# Side-chain substitutions in a minibinder for glycine cleavage system H protein

The target is the glycine cleavage system H protein from Alphaproteobacteria. The site combines strand and loop residues with a short helical stretch, and presents exposed valines and a histidine among several acidic side chains.

Target sequence: MSIVRFNDNHQWVRLDGSEAVVGITDYAQTQLGEIVHVDLPQVGKRVEQAREVAAIESVKVANELLAPLSGEVTGVNTALNDDPAKINGDPMGKGWLFKLRLADAKEFDALLDEEAYKRFVNALGTTNL

Starting binder, 63 residues: MSELARRQIEEIKRMIREYPLSPEARQAARNVLARLKREAALMSDERLEKRLASLIRYIEKHA

Co-folded model of the target and the binder:
């Protein structure tokens, strides 16, 4: 069974056994606008929480994506190399970015659950009118 | 990547954001990106080359 949690950088993490799948939320893809390119990590790369792991570029901005959790990259979504707009269309499904084998399960447990993330985003929305 | 190349990429992205490109502006942007992509390939800068290929595809698809 899989569990989905979130961080305050608008990334989602779906944990299924030992595999964590990472992407950006619907809020994030809306704020970025139309995505034109992603730089995905190499499989086998070891990453530390909050260190750069990827990059995402829209017509508006280019942002570094920080690792939501520490671990080893075990997969990347190569379909995004030719069609990064899948992130806009299906950010929680076909728009997934990369997979990690987690180094520290406590990091996942500290992430926001869906209700906490929804409250976080709602608090931001008071400035969006 | 050179400072000139960086500025040219950002200028093209600004043009795309502001309104649809005319056929002439689209072709000019495509030509600049294609030149930069060839330069990135000659320098073996694979990440920049892939980024530029993605921008060219975007312009061809949406302009």

All structures and binding effects described here are inferred by computation, not measured.

In the starting model, binder helix 1 lies against target E57 through K60, while helix 3 runs past target E34, V36, H37, N81 and D82. Each round applies several substitutions to the parent sequence, meaning the best binder so far, and is judged against it. Residues belong to the binder unless marked as the target's.

## Contacts around target V59 and H37

Round 1 combines K13T, R17Y, K50Q and Y58F, and the predicted effect is strongly negative. In the parent, K13 forms a salt bridge with target E57, R17 hydrogen-bonds to the backbone of target V59, and Y58 hydrogen-bonds to target E34. Threonine lacks lysine's charge and phenylalanine lacks tyrosine's hydroxyl, which may contribute, but the variant cannot be placed reliably on the target.

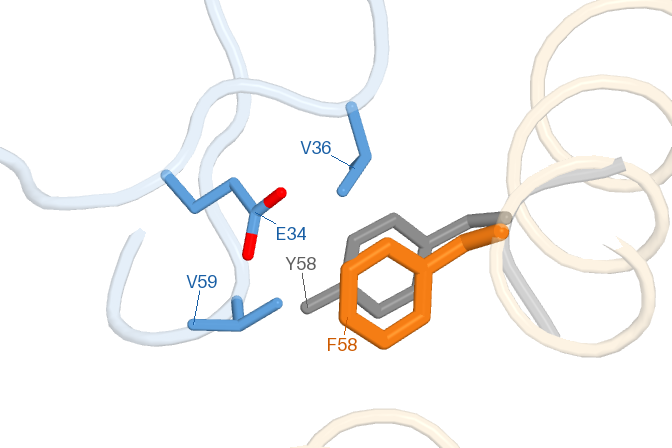
Y58F, overlaid on the parent's pose, with the old side chain gray, the new one orange and target E34, V36 and V59 blue. Throughout, dashed lines are the polar contacts of just the one model drawn; the text follows the consensus of the predictions, so the two can differ.

In round 2, K13R, S54N, I59V and H62N give a large predicted loss. The parent's S54 and H62 hydrogen-bond to target H37 and E34, respectively. The replacements at 13, 54 and 62 remain charged or polar, so side-chain geometry may matter, although no dependable model of the new complex is available to show it.

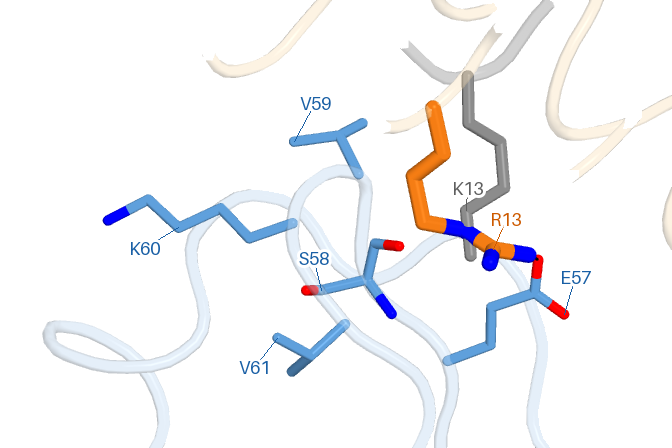
K13R beside target E57, S58, V59 and K60.

Round 3, with K13R, R17L, L55A and H62Y, is predicted to weaken binding greatly. A leucine side chain cannot donate a hydrogen bond as R17 can, and alanine offers less surface where L55 rests on target V36. Both explanations are tentative because the variant's position is unresolved.

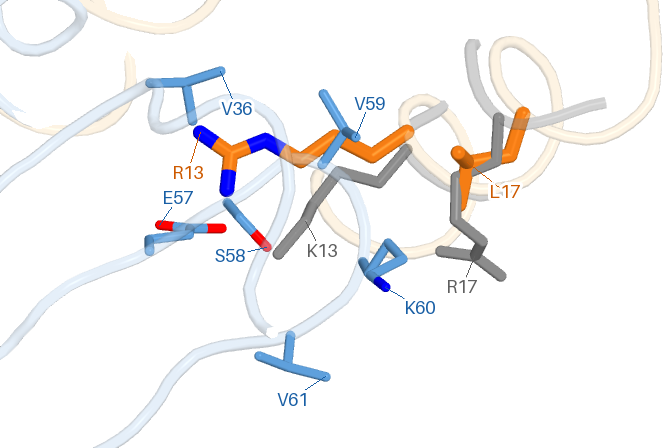
K13R and R17L, overlaid on the parent's pose, near target E57, V59 and K60.

Round 4 introduces I16V, R17I, R51E and S54E, for a large predicted loss. R51 pairs with target E57 in the parent, and both R51 and S54 lie against target H37. The new contacts are uncertain, but glutamates here are plausibly repelled by the acidic surface.

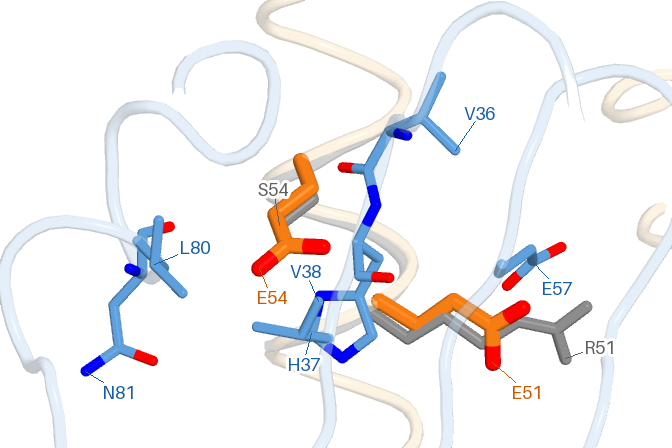
S54E and R51E, overlaid on the parent's pose, near target V36, H37 and E57.

Round 5 introduces I16M, Y58A and I59V, for a large predicted gain. M16 keeps the contact with target V59, and binder position 59 still makes no lasting contact. A58 touches target V36 but gives up the tyrosine's contacts with target E34 and V59.

Elsewhere on helix 3, S54 and K61 gain hydrogen bonds to the backbone of target V36 and D82, respectively, and R57 settles against target D82. Removing the bulky ring may let the helix seat better, though no substitution is tested alone. All three enter the parent sequence.

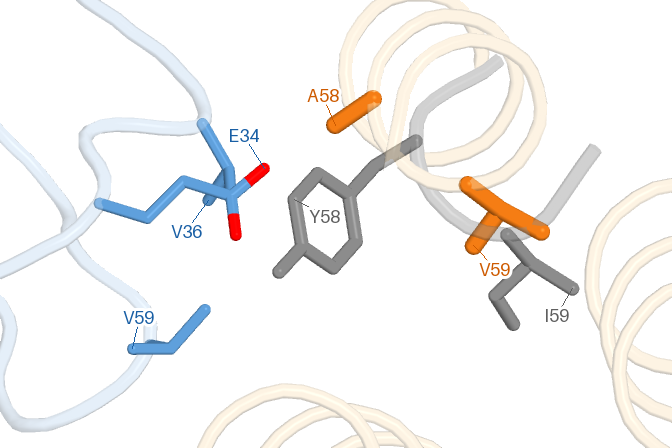
Y58A and I59V, shown with target E34, V36 and V59.

## The acidic side chains of the site

For round 6, which makes K50G, R51L, S54G and K61E, the predicted effect is strongly negative. The substitutions remove the charges that pair R51 with target E57 and K61 with target D83, and glycines tend to destabilize a helix. Either could explain why no well-defined complex emerges.

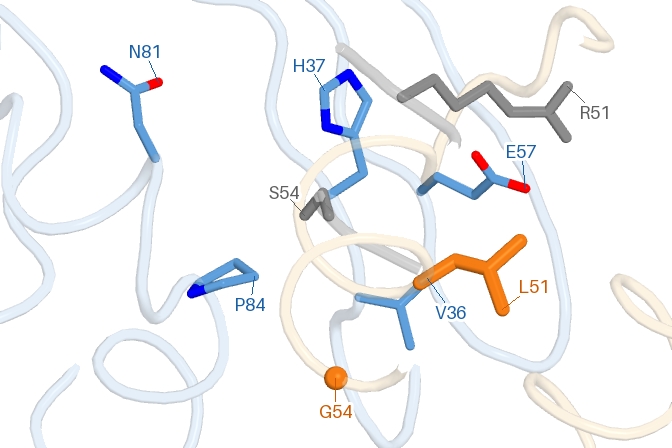
S54G and R51L, overlaid on the parent's pose, near target V36, H37 and E57.

K13Y, R51Y, L55Y and R57I, in round 7, are predicted to weaken binding sharply. The parent's salt bridges from K13 and R51 to target E57, and from R57 to target D82, cannot form with neutral replacements. Tyrosine at 55 might also crowd target V36, but its placement is uncertain.

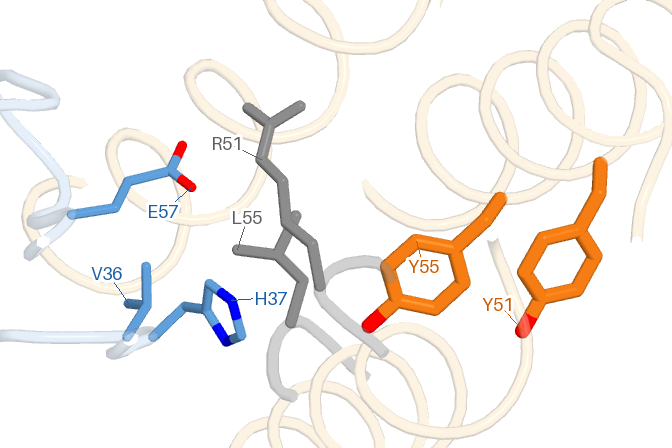
R51Y and L55Y, overlaid on the parent's pose, near target V36, H37 and E57.

Round 8 tests K13R, R47Y, K50M and S54G and returns a large predicted loss. Tyrosine cannot reproduce the salt bridge from R47 to target D39, and glycine removes the serine side chain beside target V36 and H37. The binding mode is unresolved, and the role of K13R again cannot be separated from its companions.

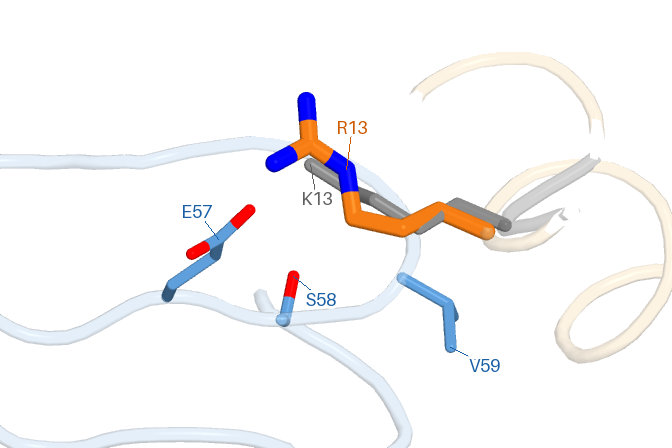
K13R, overlaid on the parent's pose, near target E57, S58 and V59.

With K13E, M16I and I56M in round 9, the predicted effect is strongly negative. Position 16 reverts to its starting residue, and I56 has no persistent target contact. Charge reversal at 13, next to target E57, is the likeliest cause, though there is no trustworthy structure to confirm it.

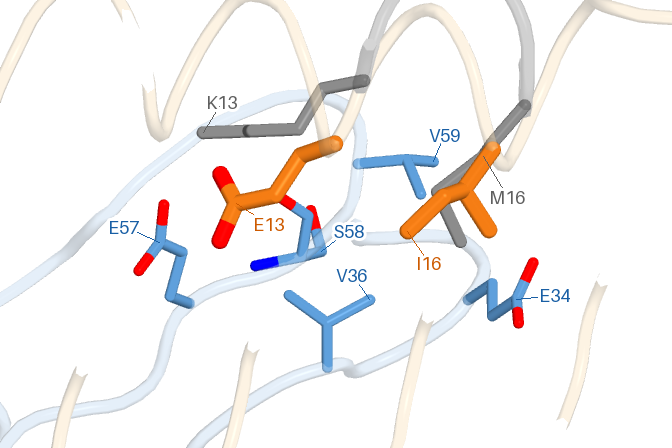
K13E and M16I, overlaid on the parent's pose, near target E57, S58 and V59.

Round 10 makes L4R, Q27R and K50R, which are predicted to weaken binding. Positions 4 and 27 stay out of regular contact with the target. R50 forms a salt bridge with target D39, where K50 only grazes target H37, but S54 loses its hydrogen bond to the backbone of target V36. An added salt bridge evidently need not improve the modelled interface as a whole.

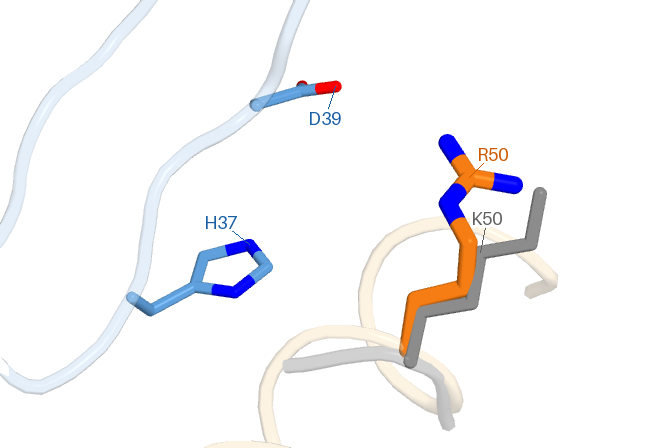
K50R beside target H37 and D39.

In round 11, E10A, K13Q, M16I and I56M produce a large predicted loss. E10A removes a negative charge close to target E57, which should help in principle, but K13Q removes a positive partner of that same residue. The variant has no reliable placement, and any relief from repulsion appears to be outweighed.

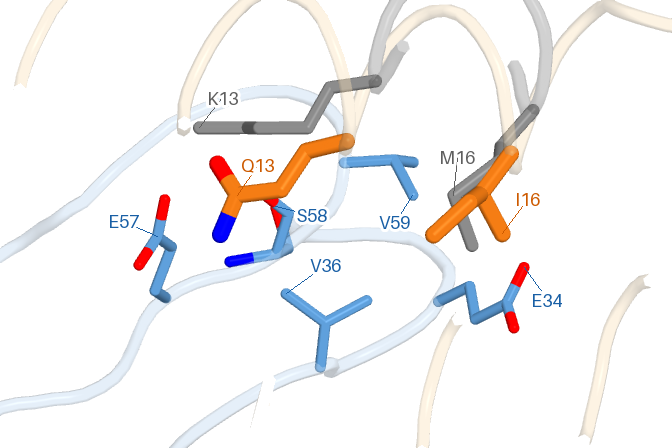
K13Q and M16I, overlaid on the parent's pose, near target E57, S58 and V59.

Round 12 combines K13M, R17Q, R47G and R57K, and binding is predicted to weaken greatly. Positive charge disappears from side chains that face target E57, V59 and D39 in the parent. Lysine at 57 keeps its charge but lacks arginine's broad hydrogen-bonding group. Lost charge complementarity is a reasonable inference, with the new contacts undetermined.

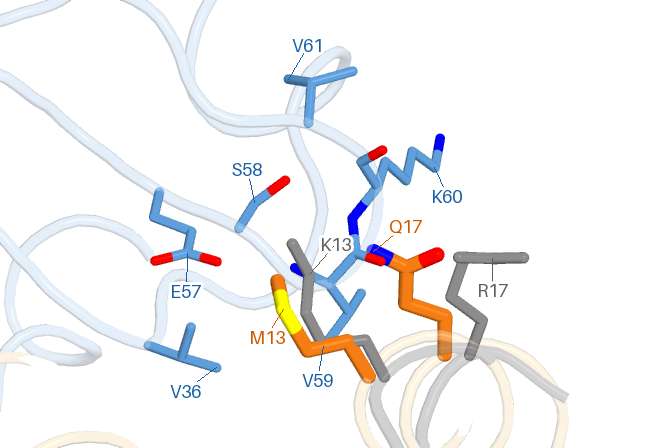
K13M and R17Q, overlaid on the parent's pose, near target E57, V59 and K60.

## Helix 3 along target V36 and D82

Round 13 combines Y19G, S44G, K50R and L55M, and the predicted effect is positive. M55 retains leucine's contact with target V36 and also reaches target E57, while H62 gains packing against target E34. R50 only brushes target H37 and D39, and neither loop glycine engages the target steadily. The flexible methionine may fit this surface better, but its contribution is not isolated. All four substitutions are carried forward.

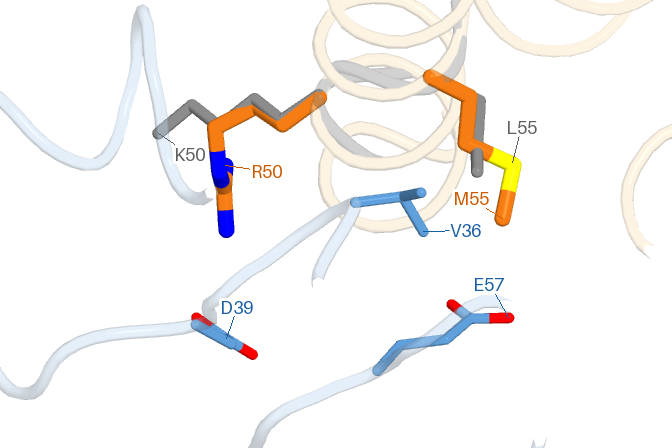
L55M and K50R, shown with target V36, D39 and E57.

R51H, R57Q and K61L bring a large predicted loss in round 14. In the parent, these positions form salt bridges with target E57, D82 and D83, respectively, and R57 and K61 also hydrogen-bond to the target backbone. Shorter, largely neutral replacements probably cannot sustain that network, consistent with a poorly defined complex.

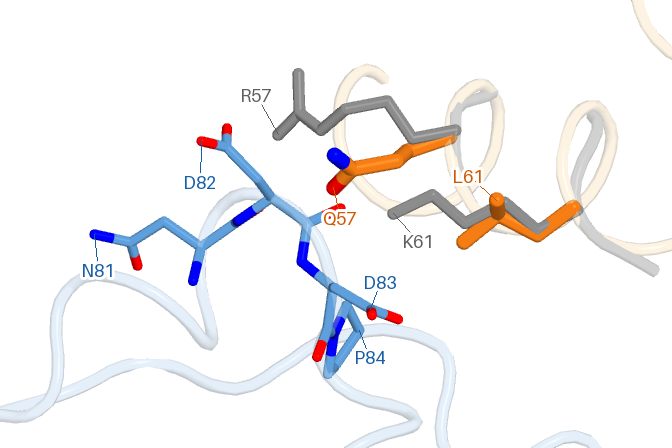
K61L and R57Q, overlaid on the parent's pose, near target N81, D82, D83 and P84.

For R50D, S54D and R57P in round 15, the predicted effect is strongly negative. The aspartates add negative charge at positions near target H37 and D39. Proline removes the arginine that holds target N81 and D82 and may distort helix 3. The model is too uncertain to distinguish these causes.

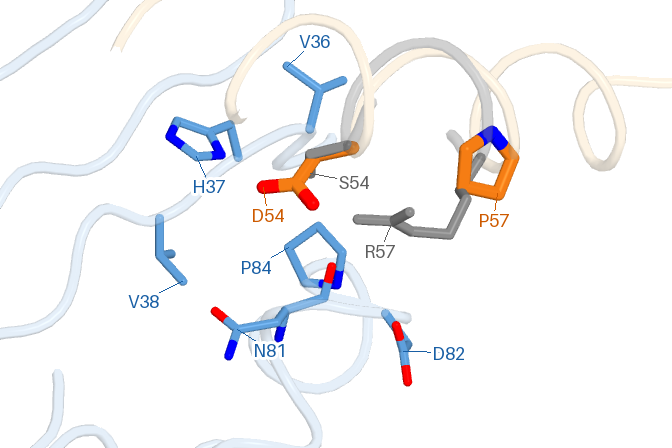
S54D and R57P, overlaid on the parent's pose, near target V36, H37, N81 and D82.

Round 16, with A25D, Q27R, N31D and M55I, is predicted to strengthen binding. I55 stays against target V36 but lacks methionine's contact with target E57, and the helix 2 positions make no consistent target contact before or after. The contacts do not explain this gain. All four substitutions are retained.

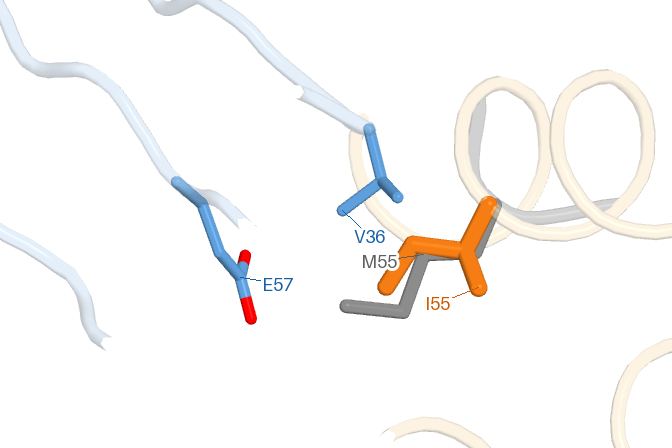
M55I beside target V36 and E57.

## The interface as a whole

The best design is that of round 16, a large predicted gain over the start with a confidently modelled interface. It carries I16M, Y19G, A25D, Q27R, N31D, S44G, K50R, L55I, Y58A and I59V.

Final sequence: MSELARRQIEEIKRMMREGPLSPEDRRAARDVLARLKREAALMGDERLERRLASIIRAVEKHA

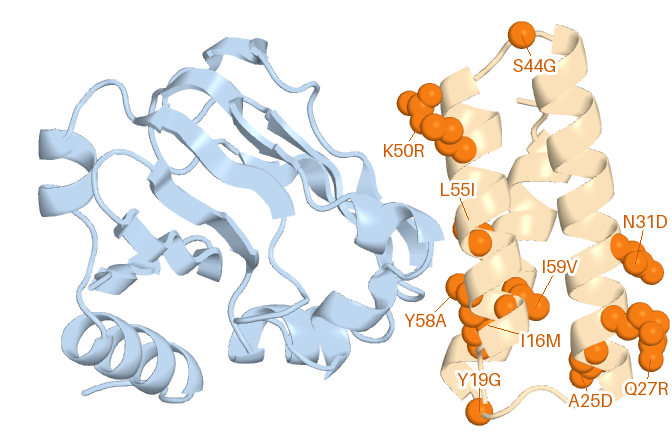
The final complex, with the target pale blue, the binder pale orange and side chains that differ from the start as orange spheres.

The predictions favor a binder that meets the target's acidic residues with long, positive side chains: K13 and R51 at target E57, R47 at target D39, and R57 and K61 at target D82 and D83. They also favor hydrogen bonds to exposed backbone, from R17 to target V59 and from the small, polar S54 to target V36. H62 adds a polar contact with target E34.

Over the valines, the preferred side chains are nonpolar and nonaromatic: methionine at 16 against target V59, and a medium-sized residue such as isoleucine at 55 with a small alanine at 58 against target V36.

Because substitutions always come in groups, these preferences describe combinations more securely than single residues. The predictions argue against neutralizing or reversing the interfacial positive charges, replacing S54, and placing glycine or proline in the contact face of helix 3. Even charge-preserving changes such as K13R and R57K appear only in variants with large predicted losses, so lysine at 13 and arginine at 57 remain the best-supported choices.